Nanobody side chains at a mixed surface of Protein Abitram

This site on Protein Abitram, from Tetrapoda, poses a problem of mixed chemistry. Its strands present largely hydrophobic side chains, while the neighbouring loops carry polar groups and charges of both signs. A binder has to cover the greasy surface without leaving polar groups stranded away from water. All structures and outcomes here come from a structural model, so they are plausible predictions that have not been checked by measurement.

Target sequence, possibly one domain of the protein: MAAAEALGAARYFTRWYKADVKGRPCEDFCVLQHSNRICVITLAEAHPLLQPGKTITSINYQISPNCSRLQNKVSGKSKRGAQFLTELAPLCRIASSDGEEYTIYSFIRGRLIEVNENILSNPALLQEKPSTEGYIAVVLPKFEESKSVTQGLLTPEEYKEVLLKRQNSSSGS

Starting nanobody sequence: QLQLVESGGGLVQAGGSMRLSCAASRNIEYYLVGWHRQAPGKQRELVAKIDEDITNYADSVKGRFTISRDNTKNTVYLQMNSLKVEDTAVYYCAAGWPVSGFSYWGQGTQVTVSS

Predicted starting complex, target first:
């Protein structure tokens, strides 16, 4: 049971999905949109990092030499000092022991409010509780853009169809 | 890093009232916020929480305690009425994202209810 259900949070969140990000198969992400406008970026359960046997070796919020999502300043008013993210702004890179590297993007245009520092010290949270304690980042869209920022994302029903198509294709091979 | 500092604790007689305050180091409008308490020898327990406008209370305090917040002051309050000796505890202010629960904690303030 996800912690959201245990806390009654299911009535506060709308789920959105992005599948096969940047054409990379099965790199799926979930956005949890709260009724207060915040959007939480998480891995969807089909993501390769959440599959059995995957071991995370590093999580890096340093996107470039001069840009770290960890050094995001949000003081006083949440609108000032925060980094602004486009829909495909990278948030972090996660390496696994098999030599793969996965880039996590913001799928929501808006201001970066916070990244989850707990997964740096405990990467297992990302794998064990991806939609709760293992979230990646919190983004706040502009108030006037709150409805439009999820355009192009999949509903849970649409995402289920993506998963079914993968299953049928995999079985037919 | 969100920092939380409690104030307003102290000694109060049974039947009395007390208001706890929790100052946050930045805007808390979008956070789940709440109060926990820990009596000697007991585990920490949730007393009250608020997410947006929805409040929840432990059964032992319903009707006696009220959680509120003032987003313009980045402050969370716990109004405690009809206090009982069993309300004696260290009270902790807590906050976090609704998705993950309480991640940020204050240092606590002692509330002692004497008979």
């Amino acid at each position: 049971m996800a912690a959201a259900e245990a806390l009654g949070a299911a009535r506060y969140f709308t789920r959105w999905y992005k599948a096969d990000v940047k054409g990379r198969p099965c790199e799926d992400f979930c956005v949890l949109q709260h009724s207060n406008r915040i959007c939480v970026i998480t891995l969807a359960e089909a993501h390769p990092l959440l599959q059995p046997g995957k071991t995370i070796t590093s999580i890096n919020y340093q996107i470039s030499p001069n840009c770290s999502r960890l050094q995001n300043k949000v003081s006083g008013k949440s609108k000032r000092g925060a980094q602004f993210l486009t829909e495909l702004a990278p948030l972090c890179r996660i390496a696994s022991s098999d030599g793969e590297e996965y880039t996590i993007y913001s799928f929501i245009r808006g201001r970066l409010i916070e990244v989850n520092e707990n997964i740096l010290s405990n990467p297992a949270l990302l794998q064990e509780k991806p939609s709760t304690e293992g979230y990646i980042a919190v983004v706040l869209p502009k108030f006037e853009e709150s409805k439009s920022v999820t355009q192009g994302l999949l509903t849970p029903e649409e995402y289920k169809e993506v998963l079914l198509k993968r299953q049928n294709s995999s079985s037919g091979s | 890093q969100l920092q939380l500092v409690e104030s307003g604790g102290g000694l109060v007689q049974a039947g009395g009232s007390m208001r706890l305050s929790c100052a946050a180091s930045r805007n808390i409008e979008y956070y789940l916020v709440g109060w926990h308490r820990q009596a000697p020898g007991k585990q920490r327990e949730l007393v009250a929480k608020i997410d947006e406008d929805i409040t929840n209370y432990a059964d032992s305090v319903k009707g006696r305690f009220t959680i509120s917040r003032d987003n313009t002051k980045n402050t969370v309050y716990l109004q405690m009425n009809s206090l009982k000796v069993e309300d004696t505890a260290v009270y902790y202010c807590a906050a976090g994202w609704p998705v993950s629960g309480f991640s940020y904690w204050g240092q606590g303030t002692q509330v002692t209810v004497s008979s």

Residues are numbered sequentially along each chain, with no antibody numbering scheme. The 115-residue nanobody meets the target with its binding loops, CDR1, CDR2 and CDR3. Each variant is made from and compared with the incumbent, the best design so far, and its changes are carried forward only if it becomes the new incumbent.

1. Q: What happens when the binder takes Y to A at position 30, Y to R at position 31 and S to F at position 100? A: Predicted affinity falls sharply. In the incumbent, Y30 lies against target N36, I38 and L140, Y31 hydrogen-bonds to target E114, and S100 rests on target E133 and Y135. The variant cannot be placed reliably, so its contacts are unknown and no single change can be blamed.

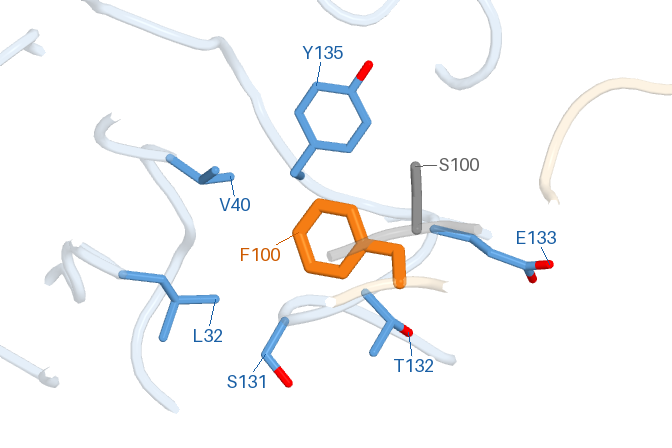
S to F at position 100 near target T132, E133 and Y135, with the old side chain gray, the new one orange and target residues blue. Only one of the repeated predictions is pictured each time, with dashes for its possible hydrogen bonds; the text counts only contacts that most of the models share.

2. Q: How does the binder fare with Y to N at position 30, P to N at position 98 and V to L at position 99? A: The modelled interaction gets weaker. Binder P98 and V99 normally cover target F13, with V99 also reaching target V40 and Y135. Putting polar amides in place of the tyrosine and proline rings may cost hydrophobic contact, but there is no dependable structure to confirm it.

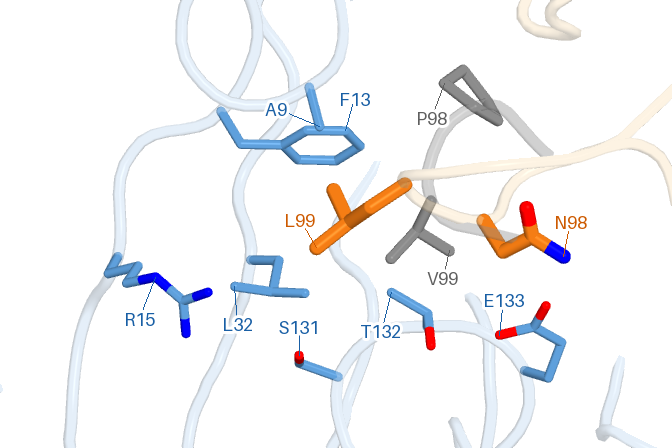
V to L at position 99 and P to N at position 98, with target F13, L32 and T132.

3. Q: What does W to H at position 97 do? A: This variant is expected to be a weaker binder. The CDR3 tryptophan spreads across target I38, I113, Y135 and V138, and both touches and hydrogen-bonds to target E114. The histidine's placement is uncertain, but its smaller, more polar ring probably cannot cover the same patch.

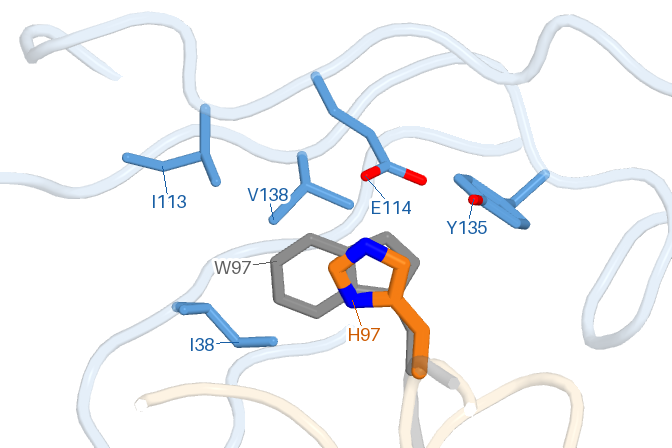
W to H at position 97, with target I38, I113, E114, Y135 and V138.

4. Q: What follows from Y to V at position 30, W to E at position 97 and S to T at position 100? A: Together they are predicted to destabilize the complex greatly. No trustworthy arrangement emerges. The binder gives up aromatic rings that meet target I38 and puts a carboxylate where it would face hydrophobic strands and target E114. Either could hurt, and the threonine's part cannot be separated out.

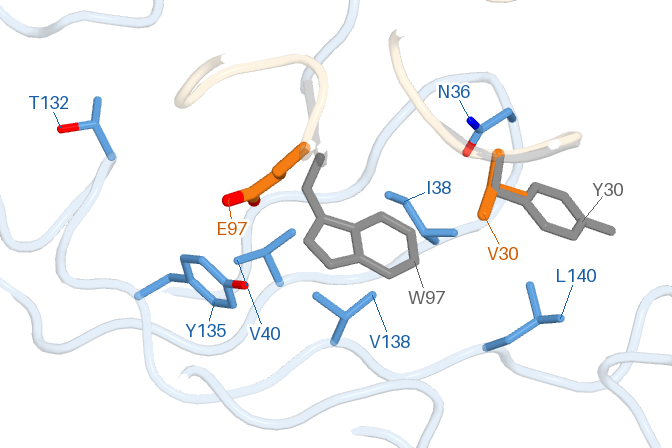
W to E at position 97 and Y to V at position 30, laid onto the incumbent's pose beside target N36, I38, Y135 and L140.

5. Q: What is the effect of N to D at position 27? A: Predicted affinity rises, and this variant becomes the incumbent. The CDR1 asparagine only grazes target G76, whereas aspartate lies against target K77 and forms salt bridges with target K77 and K79. Binder framework residue N71 also gains a backbone hydrogen bond to target K77. As the side chain hardly alters in size, the added negative charge is the likely cause.

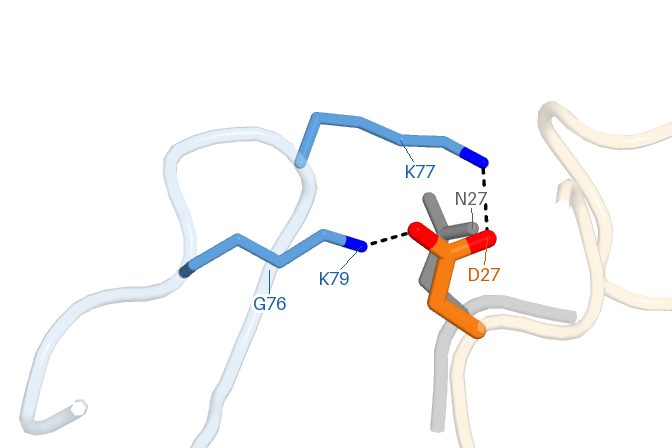
N to D at position 27, with target G76, K77 and K79.

6. Q: How does D to N at position 51 turn out? A: The modelled interaction gets much weaker. Binder D51, in CDR2, hydrogen-bonds to target H34, and with asparagine the complex has no clear geometry. A carboxylate accepts hydrogen bonds more strongly than an amide and can pair with a protonated histidine, which may be why so small a change matters.

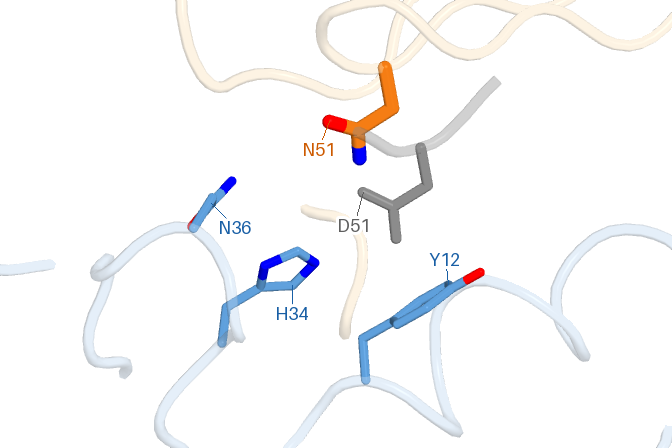
D to N at position 51, with target Y12, H34 and N36.

7. Q: What comes of P to A at position 98? A: The change is predicted to stabilize the complex, and it joins D27 in the incumbent. Proline touches target F13 and H34, while alanine keeps only F13, and binder V99 loses contact with target T132. These contacts do not explain the gain. Possibly CDR3 settles more comfortably without proline's constraint on its backbone.

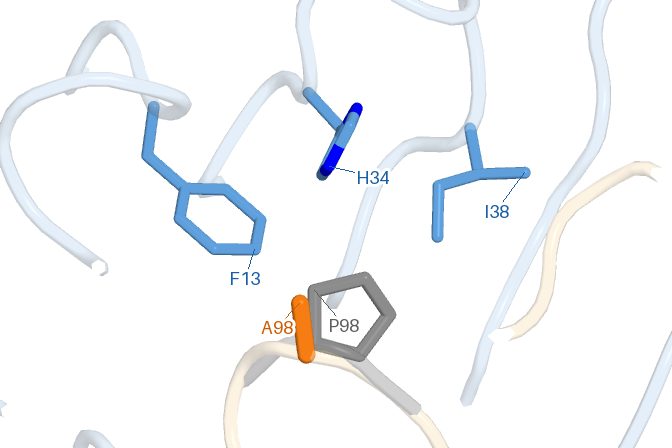
P to A at position 98, with target F13, H34 and I38.

8. Q: What about S to Y at position 100? A: Predicted affinity falls steeply. Serine sits against target E133 and Y135, but tyrosine retains only E133. Binder V99 also comes away from target Y135, and binder D27 loses its packing and salt bridge with target K77. Losses in separate loops suggest that the bulky ring shifts the whole nanobody.

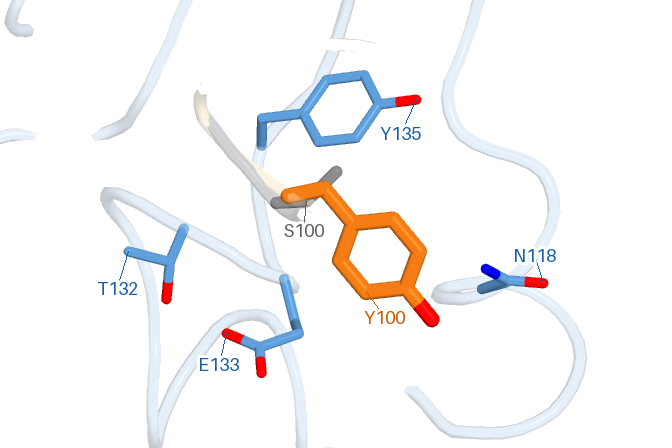
S to Y at position 100, with target N118, T132, E133 and Y135.

9. Q: How does the complex respond to Y to D at position 30? A: The variant is expected to be a far weaker binder. The incumbent's tyrosine nestles among target N36, I38, K79 and L140, with a hydrogen bond to target R37 and a backbone one to N36. The aspartate variant has no reliable placement. Despite the basic residues nearby, a short charged side chain seems a poor substitute for the ring.

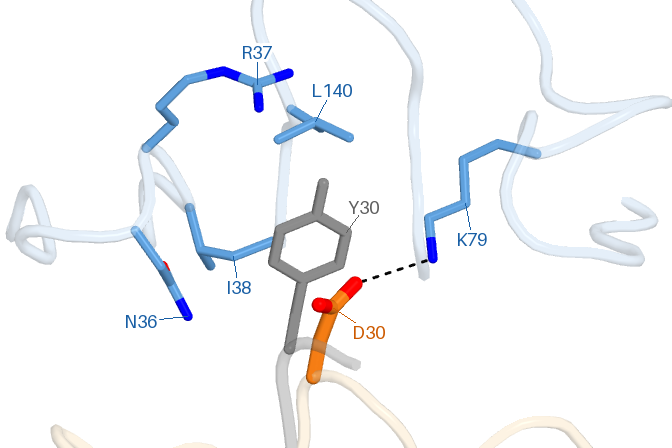
Y to D at position 30, with target N36, R37, I38, K79 and L140.

10. Q: What happens with R to I at position 26, V to M at position 99 and S to A at position 100? A: The modelled interaction gets stronger, and all three changes enter the incumbent. Methionine keeps valine's contacts with target F13, V40 and Y135 and extends to target L32. Alanine only skims target T132 and E133, giving up serine's closer packing. Binder R26, by now just brushing target V74, becomes an isoleucine with no lasting contact, and binder Y104 loses its hydrogen bond to target E114. Fuller hydrophobic packing by methionine is a plausible reason, but no change is tested alone.

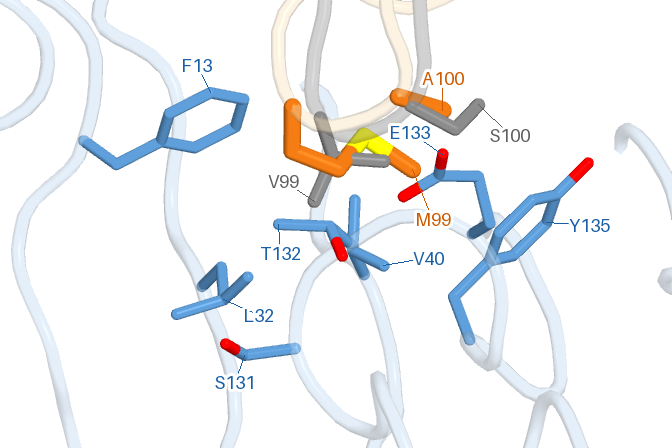
V to M at position 99 and S to A at position 100, with target F13, L32, V40, E133 and Y135.

11. Q: What results from Y to W at position 30, E to K at position 52 and A to F at position 98? A: Predicted affinity falls a long way. The variant enlarges binder side chains already touching target I38 and F13, and reverses the charge of one that hydrogen-bonds to target S35. Crowding or the new charge could be responsible, but without a credible structure the cause stays open.

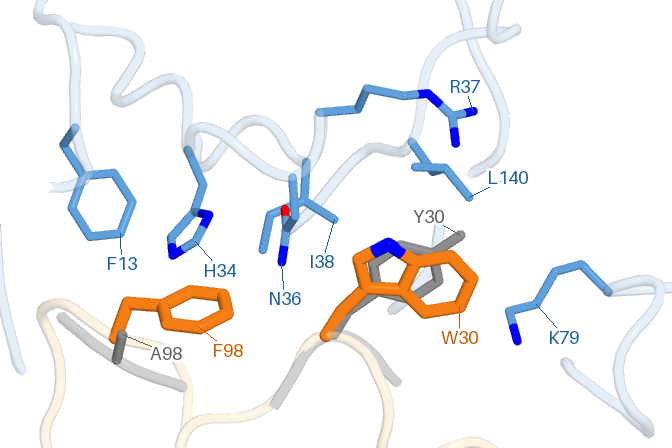
Y to W at position 30 and A to F at position 98, with target F13, H34, N36, I38 and L140.

12. Q: What does E to D at position 52 do? A: Predicted affinity stays about level, and the incumbent keeps its glutamate. Either acid hydrogen-bonds to target S35 and rests against target N36. This loop appears to accept a carboxylate on a shorter or a longer arm.

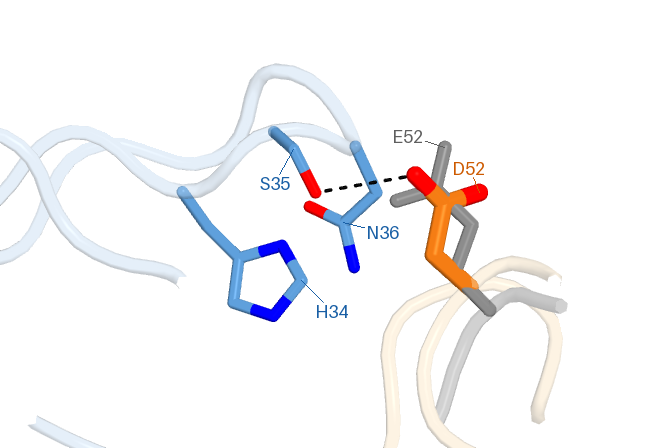
E to D at position 52, with target H34, S35 and N36.

13. Q: How does the binder fare with E to Q at position 29? A: The change is predicted to destabilize the complex severely. Glutamate only brushes target N36 and K77, and glutamine only N36. Elsewhere, binder S25 and D27 gain backbone hydrogen bonds with target G76 and binder E52 meets target H34, but binder M99 leaves target V40 and Y135. The local contacts explain little. The charge may help orient the nanobody through longer-range attraction to the target's lysines.

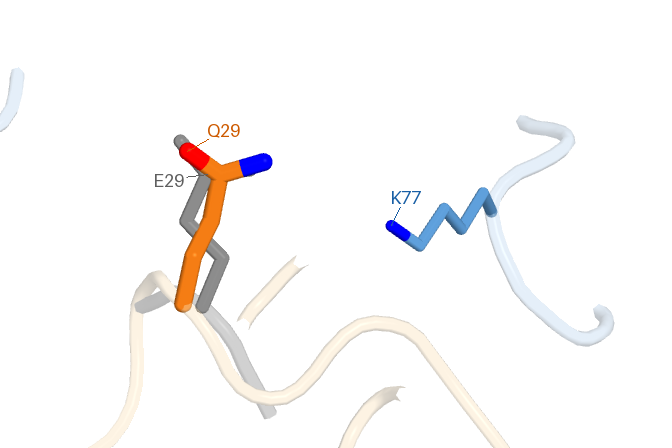
E to Q at position 29, with target K77.

14. Q: What is the effect of M to F at position 99? A: The modelled interaction gets weaker. Phenylalanine keeps target F13, V40 and Y135 and adds target T132 and V138, but loses target L32. A flexible methionine may follow the shape of this hydrophobic patch better than a rigid ring can.

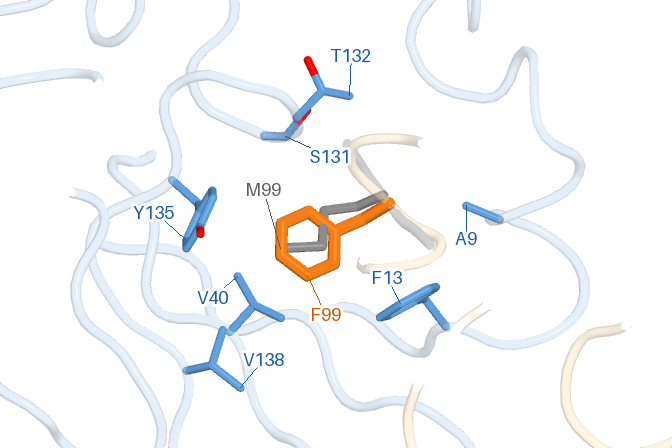
M to F at position 99, with target F13, V40, T132, Y135 and V138.

15. Q: What comes of D to E at position 27? A: Predicted affinity falls. Glutamate still touches target K77 and pairs with target K79, but the salt bridge to K77 is gone. Binder Y30 also loses contact with target K79, although binder Y104 regains its hydrogen bond to target E114. With the charge unchanged, the longer side chain probably positions the carboxylate less well.

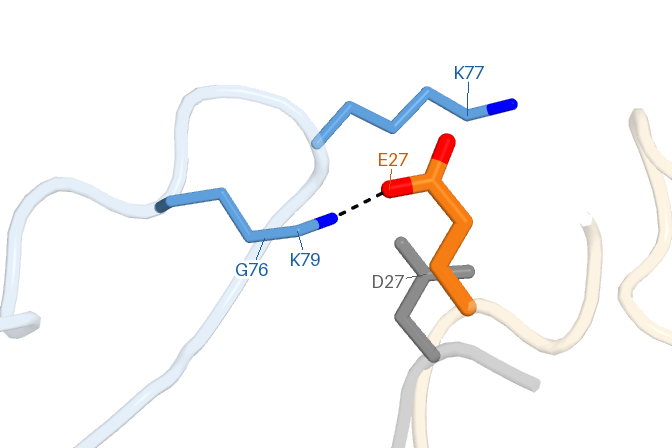
D to E at position 27, with target G76, K77 and K79.

16. Q: How does E to Y at position 29 turn out? A: This variant is expected to be a weaker binder. Tyrosine settles against target N36, which glutamate only grazes, while binder D27 loses its packing against target K77. As with glutamine, the negative charge is removed, and the closer contact apparently does not make up for it.

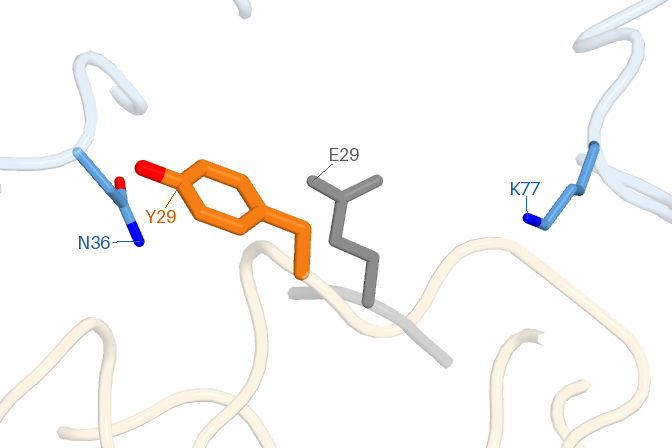
E to Y at position 29, with target N36 and K77.

17. Q: What about D to L at position 27? A: Leucine is predicted to destabilize the complex. It touches target V74, K77, K79 and I113 and makes a backbone hydrogen bond with target G76, but cannot form aspartate's salt bridges. Binder Q1, S25 and I26 gain contacts, while binder Y30 and N71 lose theirs with the target's lysines. Charge pairing seems to be worth more here than broader contact.

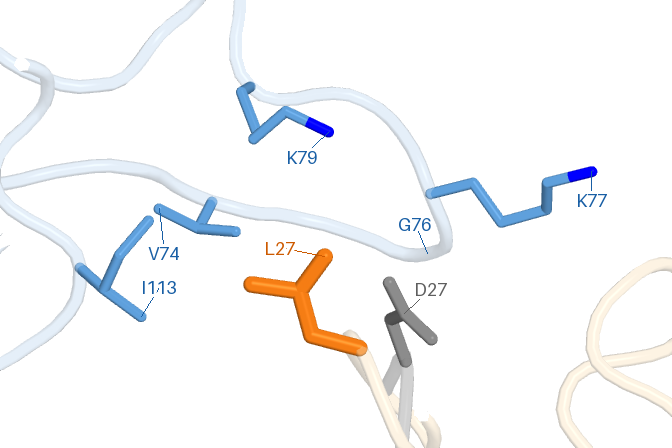
D to L at position 27, with target V74, G76, K77, K79 and I113.

18. Q: What happens with E to H at position 29, D to S at position 51 and E to R at position 52? A: The modelled interaction gets far weaker, and the new contacts cannot be assigned. The binder loses the acid near target K77 and those that hydrogen-bond to target H34 and S35. The result agrees with the single changes at positions 29 and 51, though each change's share is unknown.

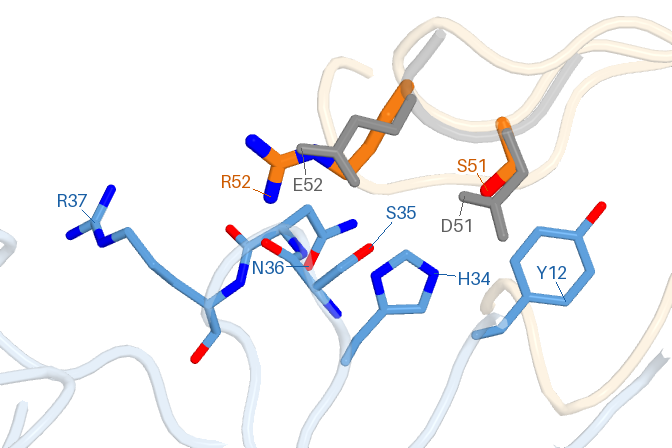
E to R at position 52 and D to S at position 51, laid onto the incumbent's pose beside target Y12, H34, S35 and N36.

The best design overall is variant 10, which carries I26, D27, A98, M99 and A100. It is expected to be a much stronger binder than the start, and its interface is predicted with moderate confidence.

Final sequence: QLQLVESGGGLVQAGGSMRLSCAASIDIEYYLVGWHRQAPGKQRELVAKIDEDITNYADSVKGRFTISRDNTKNTVYLQMNSLKVEDTAVYYCAAGWAMAGFSYWGQGTQVTVSS

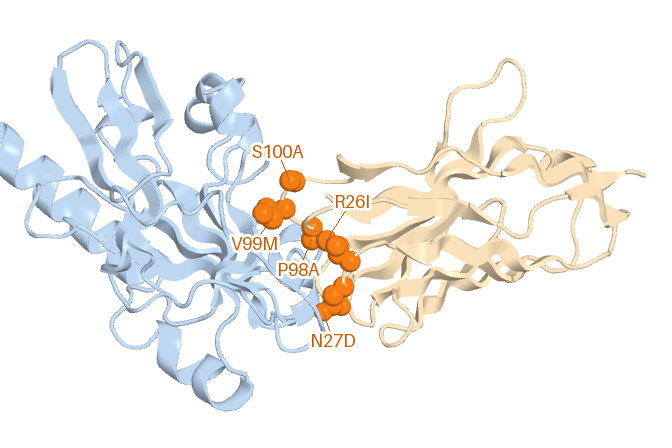
The whole final complex, with the target pale blue, the binder pale orange and the side chains that differ from the start as orange spheres.

Against this target, the predictions favor a hydrophobic centre flanked by acids. In the centre, binder W97 covers target I38, I113, Y135 and V138, and binder Y30 combines ring packing with hydrogen bonds to target N36 and R37. At binder position 99, flexible methionine is preferred to phenylalanine against target F13, L32 and V40. Its neighbours appear best kept small, with alanine outperforming proline at 98 and tyrosine faring badly at 100.

Around that centre, the predictions favor a short aspartate at binder position 27 for target K77 and K79, aspartate at 51 for target H34, and glutamate at 29 despite its slight contact. Either acid serves at binder position 52. They argue against shrinking the aromatic side chains at binder positions 30 and 97, putting a bulky ring at 100, or neutralizing the acids at 27, 29 and 51, even where the replacement touches more of the target.